User: The target is a PilZ domain-containing protein: MEQPTFTPPYQPIALNGTEEGAESRRSLRKAVTMRAHLRDRGQTRFEIDVTDLSLMGFRAETSFTLWPGTIVWLTLPGLAGLEAVVAWRDKTQYGCAFAKPLHPAVFDHIIALSQR

The starting minibinder, our first reference, is: MKLSKKEKKKYLKIMVDFMIEILRDILRALGSDDDEFDDFPPYPPNPTFETLLETAKAFYALYKRSYGNEPIFKKILKKIKEMIDLLEKLIKQ

Folding the sequences together gives this model.
């Protein structure tokens, strides 16, 4: 059974007094609901809904057609564009892998944005 | 030789597990803690040999460009290439 995305399986050694903060800081996967834009190399921008986020990538929902292998940049408020490749397509859902996995602090920032 | 429906299902699971292992290798190489993966976002939710092949090719191109000269990634890229070769053979069955 797949664990819900809001409870990561990672279990650090948390002998200090901030275990709850450490646990949320180490969350590596989240279901999210966030409107964002993708930009391709030709500077075409299109709106997507980000529906899941991890350190390695994100899931997007859009009616625009994206081909696996396409390089895109995920555009979010206050961040430089995040380079990714379209890894798979399933109907209107797309999985994209970041060129560099997100630093955990950047991941936490994006999650905070999605909750506003 | 043509694979039965049961054999295709078996090999599909093996290829999914191989993809997951490759993803874990990538995370570890980039300094991330080893974590449990689900079937999102790096691989397709209802995989076929064809969609896994597209995914593996996308990973190979991305990580070869980004990290192709890193010694730890040469091993990872070899695994991805092996998966690509196996998937191409499975599709041609």
């Amino acid at each position: 059974m797949e664990q819900p995305t809001f409870t990561p399986p990672y279990q650090p050694i948390a002998l200090n007094g901030t275990e709850e903060g450490a646990e949320s800081r180490r969350s590596l996967r989240k279901a999210v609901t966030m409107r964002a834009h993708l930009r391709d190399r030709g500077q075409t921008r299109f709106e997507i809904d980000v529906t899941d986020l991890s350190l390695m990538g994100f899931r997007a929902e859009t009616s625009f057609t994206l081909w696996p292998g396409t390089i895109v940049w995920l555009t979010l408020p206050g961040l430089a564009g995040l380079e990714a490749v379209v890894a798979w397509r399933d109907k209107t859902q797309y999985g994209c892998a970041f060129a560099k996995p997100l630093h955990p602090a950047v991941f936490d920032h994006i999650i905070a944005l999605s909750q506003r | 030789m043509k694979l039965s429906k049961k054999e295709k299902k078996k090999y599909l699971k093996i290829m999914v597990d191989f993809m997951i292992e490759i993803l874990r290798d990538i995370l570890r190489a980039l300094g991330s803690d080893d974590d449990e993966f689900d079937d999102f976002p790096p691989y397709p939710p209802n995989p076929t040999f064809e969609t896994l092949l597209e995914t593996a090719k996308a990973f190979y191109a991305l990580y070869k460009r980004s990290y192709g000269n890193e010694p730890i990634f040469k091993k990872i890229l070899k695994k991805i290439k092996e998966m690509i070769d196996l998937l191409e053979k499975l599709i041609k069955q």

All structures and binding effects here are computed predictions, not measurements.

Does p.Phe40His in the binder compromise recognition of the target?

Advisor: Yes, predicted recognition is severely compromised. Loop residue Phe40 rests against target Asp52, Phe58 and Arg59, whereas the histidine variant has no reliable placement. This patch probably prefers a larger, less polar ring.

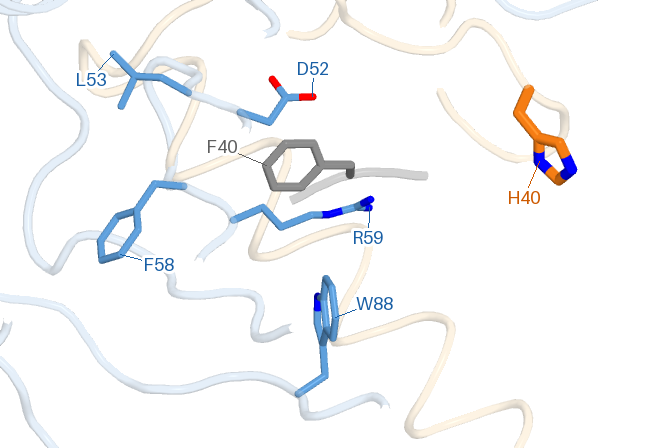
The p.Phe40His site appears with the old side chain gray, the new one orange, and target residues including Asp52, Phe58 and Arg59 blue. In every panel, a dashed line is a polar contact in that particular model; the text goes by what most predictions agree on, which may be fewer bonds.

User: Label p.Tyr67Ile as gain, loss or neutral for binding.

Advisor: A large predicted loss. Tyr67, in helix 2, only grazes target Ala99 and Lys100, yet isoleucine leaves no convincing complex. Such light contacts do not explain the drop.

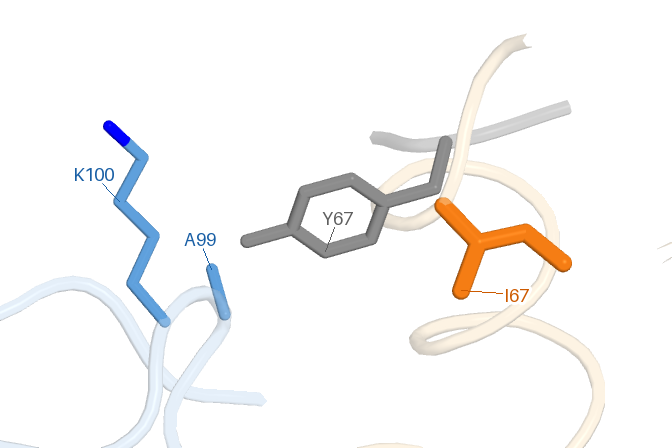
Target Ala99 and Lys100 are shown with p.Tyr67Ile.

User: Can p.Tyr43Glu be regarded as beneficial for engagement?

Advisor: No, it is predicted to be highly detrimental. Loop residue Tyr43 hydrogen-bonds to target Trp88 through its backbone. Glutamate could do likewise, so that bond does not explain why the binder's placement becomes uncertain.

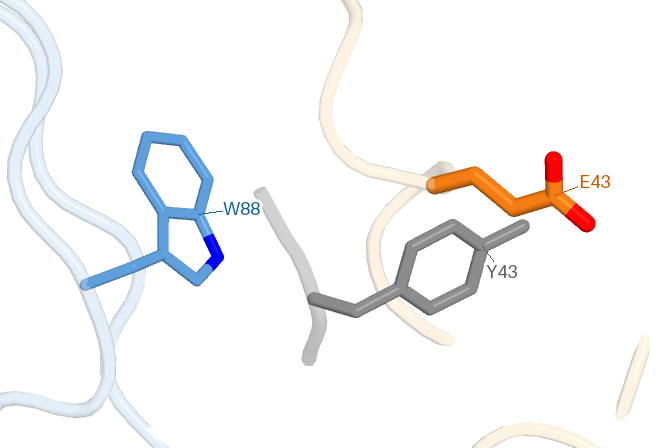
Target Trp88 is shown with p.Tyr43Glu.

User: Does p.Pro41Trp compromise recognition?

Advisor: No, modelled recognition is essentially unaffected, and Pro41 stays. This loop proline touches target Ser54 and Gly57 and makes a backbone hydrogen bond to Trp88. Tryptophan covers more surface and bonds to Ser54 and Gly57 instead, but the binder shifts and loses some helix 2 packing, perhaps cancelling the benefit.

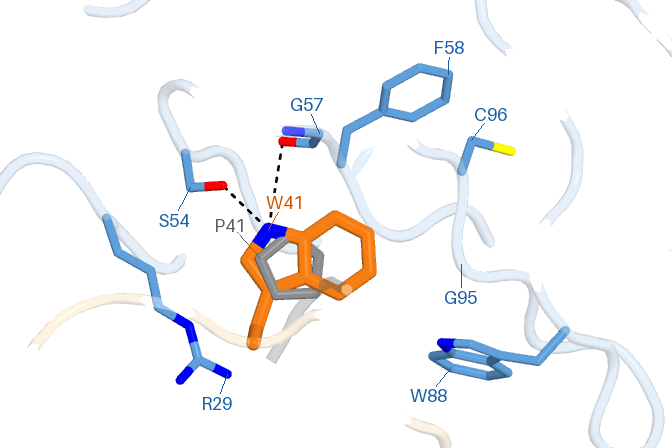
Here p.Pro41Trp appears with target Ser54, Gly57 and Trp88.

User: Is p.Glu36Tyr with p.Phe40Gln a gain, a loss or neutral?

Advisor: A large computed loss. In the binder's loop, Glu36 has no steady partner, while Phe40 lies against target Phe58 and its neighbours. Replacing both leaves no dependable pose, and the pair alone cannot apportion blame.

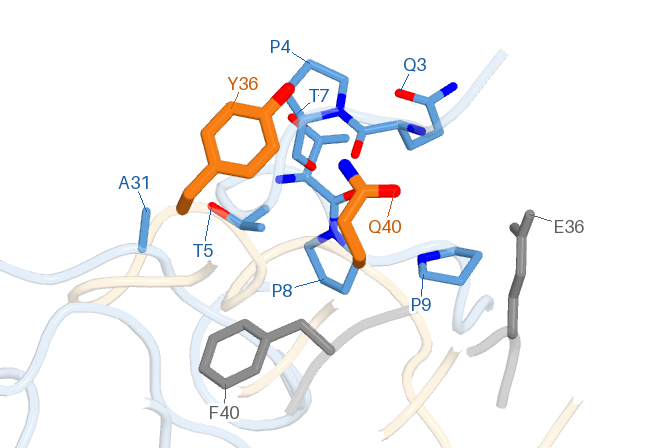
Both p.Glu36Tyr and p.Phe40Gln appear with target Gln3, Pro8 and Ala31.

User: Is p.Phe40Gln beneficial alone?

Advisor: No, it is expected to be strongly detrimental, again without a credible complex. Like histidine, glutamine presumably cannot replace the phenyl ring's nonpolar packing.

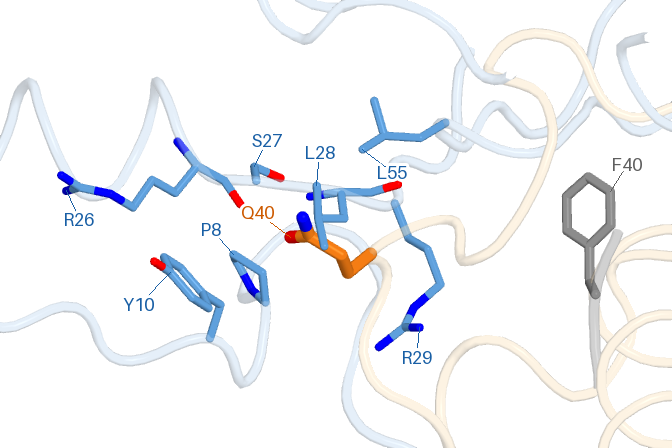
This view shows p.Phe40Gln with target Leu28, Arg29 and Leu55.

User: Does p.Pro42Leu compromise recognition?

Advisor: No, predicted recognition improves greatly. The loop proline only skims target Met56, Ala87 and Trp88. In a shifted pose, leucine settles against target Met56, Cys96 and Ala97, suggesting that its longer reach fills a hydrophobic patch. This variant becomes the reference.

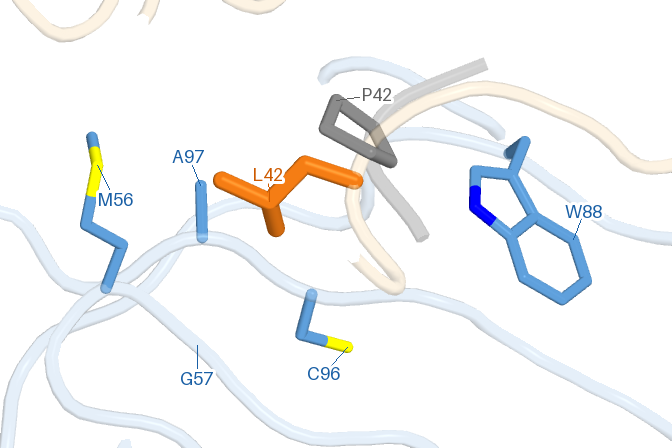
Target Met56, Cys96 and Ala97 are drawn with p.Pro42Leu.

User: Label p.Pro45His as gain, loss or neutral.

Advisor: A large modelled loss. Loop residue Pro45 sits against target Trp88 and Asp90. Histidine merely brushes Asp90, and binder Tyr43 loses its backbone bond to Trp88. Proline's rigidity may hold this stretch in place.

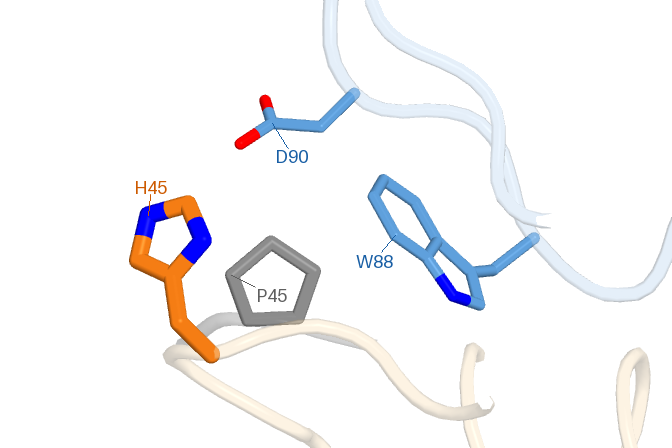
Here p.Pro45His appears with target Trp88 and Asp90.

User: Can p.Ser32Val with p.Ile72Arg be considered beneficial?

Advisor: Yes, the pair is predicted to be beneficial, and both join the reference. Loop residue Ser32 has no steady contact, whereas valine reaches target Pro101. Position 72, in helix 3, lacks a lasting partner either way. The binder shifts, bringing its Tyr67 against target Ala99. Valine's nonpolar contact may help, but neither substitution is tested alone.

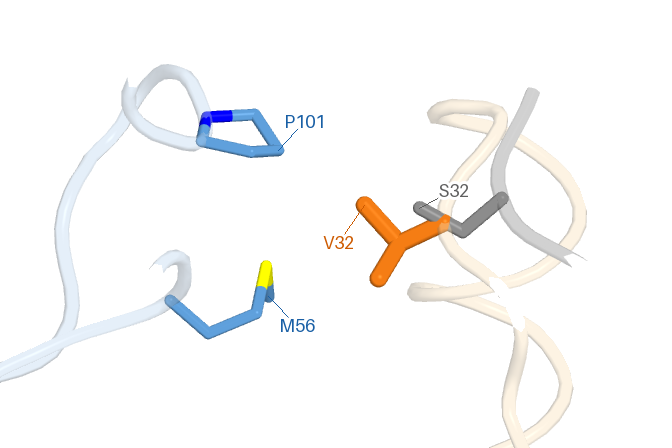
Target Met56 and Pro101 are shown with p.Ser32Val.

User: Does p.Arg65Tyr compromise recognition?

Advisor: Yes, computed recognition is compromised. Arg65, in helix 2, leans on target Ile71 and forms a salt bridge with Glu83, despite the target's like-charged Arg41 nearby. Tyrosine keeps neither contact, which apparently outweighs any relief from repulsion.

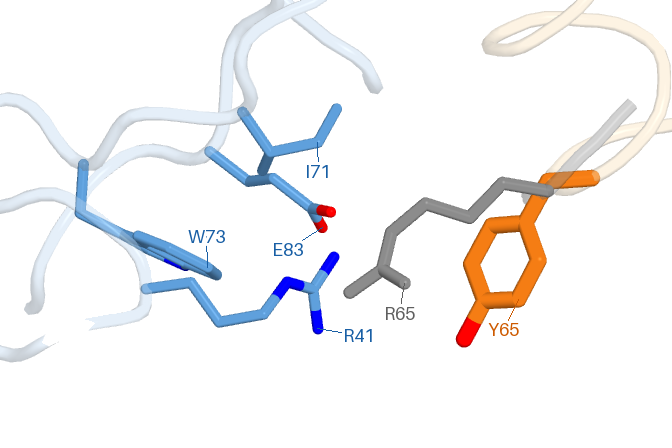
This view shows p.Arg65Tyr with target Arg41, Ile71 and Glu83.

User: Label p.Tyr63Leu with p.Arg65Glu as gain, loss or neutral.

Advisor: A predicted loss. In helix 2, Leu63 gives up tyrosine's faint contacts around target Phe98, and Glu65 pairs with target Arg41 instead of Glu83. The helix also loses some packing. The new salt bridge seems insufficient, although the two effects cannot be separated.

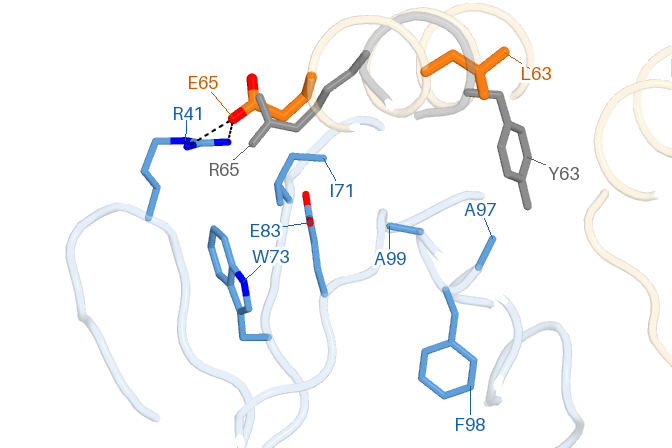
Both p.Tyr63Leu and p.Arg65Glu appear with target Arg41, Glu83 and Phe98.

User: Is p.Leu62Phe beneficial for engagement?

Advisor: No, it is modelled as inconsequential, so Leu62 stays. This helix 2 leucine covers target Val85, Ala97 and Ala99. Phenylalanine leaves Ala97 and spreads toward target Ile71, Glu83 and Phe98, while binder Ala58 slips off target Val85. The added bulk seems to trade one fit for another.

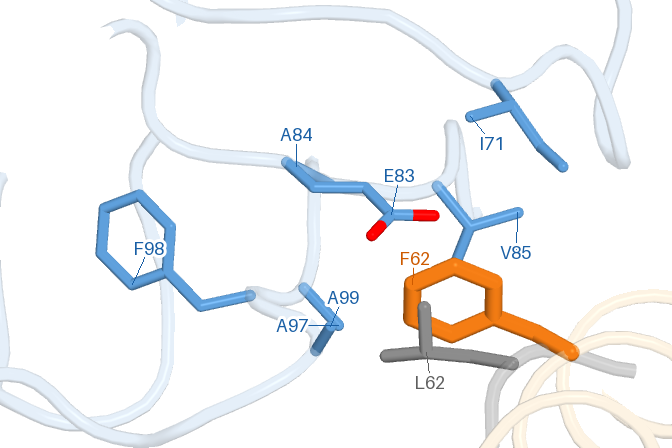
Target Ile71, Val85 and Ala99 are drawn with p.Leu62Phe.

User: Does p.Phe37Met with p.Pro44Trp compromise recognition?

Advisor: Yes, predicted recognition suffers badly. Loop position 37 has no steady contact in either design. Trp44 keeps proline's contact with target Trp88 and adds a hydrogen bond to the Ala87 backbone, but binder Val32 and Leu42 lose target Pro101 and Met56, respectively. That rearrangement may be the cost, though neither substitution is isolated.

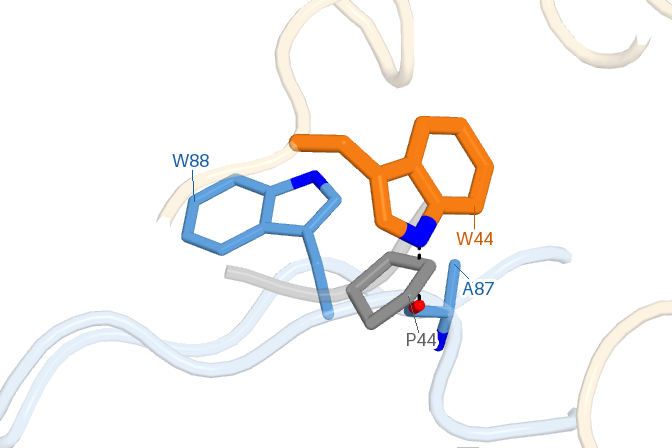
Here p.Pro44Trp appears with target Ala87 and Trp88.

User: Is p.Tyr67Asp a gain, a loss or neutral?

Advisor: A large computed loss. In the current reference, Tyr67 lies against target Ala99 and hydrogen-bonds to its backbone, while aspartate does neither. Taken with isoleucine, this suggests that tyrosine's long, hydroxyl-tipped side chain matters.

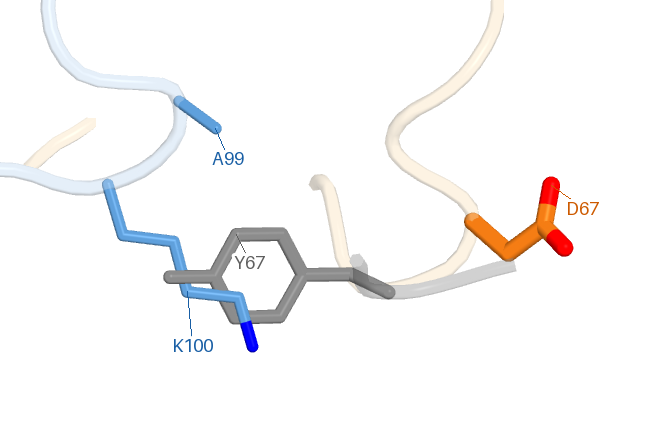
Target Ala99 and Lys100 are shown with p.Tyr67Asp.

User: Can p.Tyr43Trp with p.Phe59Val be regarded as beneficial?

Advisor: No, the pair is predicted to be detrimental. Trp43 preserves the loop's backbone bond to target Trp88, but the smaller Val59 in helix 2 loses phenylalanine's contact with target Ala87. Binder Val32 and Tyr67 also lose their partners. Either substitution could be responsible.

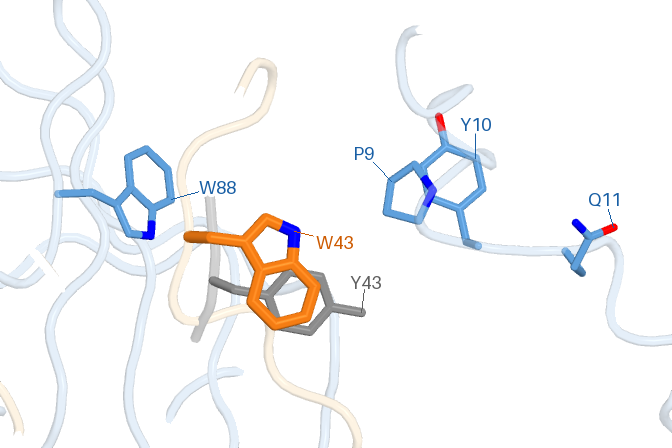
This view shows p.Tyr43Trp with target Tyr10 and Trp88.

User: Does p.Pro45Tyr with p.Ala58Leu compromise recognition?

Advisor: Yes, modelled recognition falls sharply. Tyr45 keeps proline's partners and adds hydrogen bonds to target Arg59 and Gln93. In helix 2, position 58 moves from target Val85 to Pro68 and Ala87, and binder Thr55 loses its bond to the Ala87 backbone. Extra bulk at either site may displace the binder.

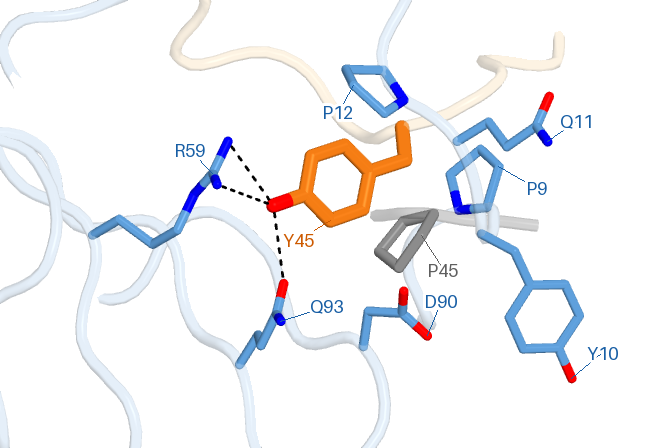
Target Arg59, Asp90 and Gln93 are drawn with p.Pro45Tyr.

User: Label p.Ser66Asn as gain, loss or neutral.

Advisor: A predicted gain, carried into the reference. Ser66, in helix 2, hardly reaches target Ala99, whereas asparagine hydrogen-bonds to target Glu83. Binder Leu62 also gains contact with target Glu83 and Ala84. The longer amide probably brings a donor within range of the carboxylate.

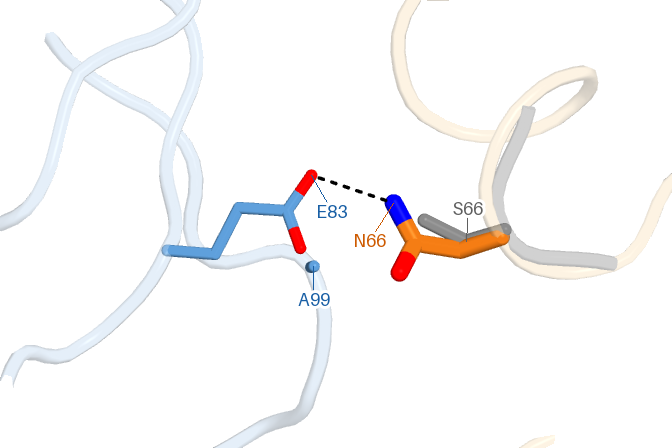
Here p.Ser66Asn appears with target Glu83 and Ala99.

User: Is p.Leu30Asp with p.Glu82Leu beneficial?

Advisor: No, it is expected to be detrimental. Asp30, in helix 1, retains leucine's contact with target Pro101 and adds a salt bridge to Lys100, but binder Val32 and Phe40 lose packing. Position 82, in helix 3, has no steady partner before or after. Charge may suit the Pro101 patch poorly, though the second substitution could contribute.

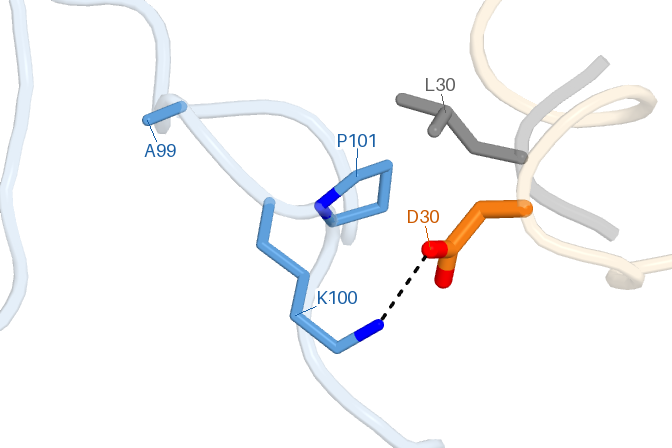
Target Lys100 and Pro101 are shown with p.Leu30Asp.

User: Which design is best overall, and what does this target want?

Advisor: The best carries p.Ser32Val, p.Pro42Leu, p.Ser66Asn and p.Ile72Arg. It is predicted to bind far better than the start, with a confidently modelled interface: MKLSKKEKKKYLKIMVDFMIEILRDILRALGVDDDEFDDFPLYPPNPTFETLLETAKAFYALYKRNYGNEPRFKKILKKIKEMIDLLEKLIKQ

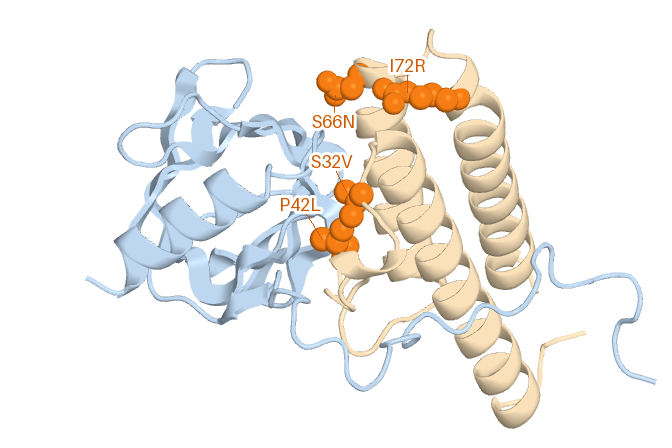
The whole complex shows the target pale blue, the binder pale orange, and side chains differing from the start as orange spheres.

In the binder's loop, the predictions favor Phe40 against target Phe58, a hydrophobic Leu42 against target Met56 and Ala97, and Tyr43 and Pro45 in the stretch whose backbone bonds to target Trp88. In helix 2, they favor leucine or phenylalanine at 62 over target Val85, positive Arg65 and hydrogen-bonding Asn66 facing target Glu83, and Tyr67 reaching the backbone of target Ala99. Nonpolar residues at binder positions 30 and 32 appear to suit target Pro101, though that evidence comes from paired substitutions.

The predictions disfavor polar replacements for binder Phe40, glutamate at 43, and giving up Pro45, Arg65 or Tyr67. They also give no reward here to bulk or charge that adds local contacts while loosening the rest of the interface.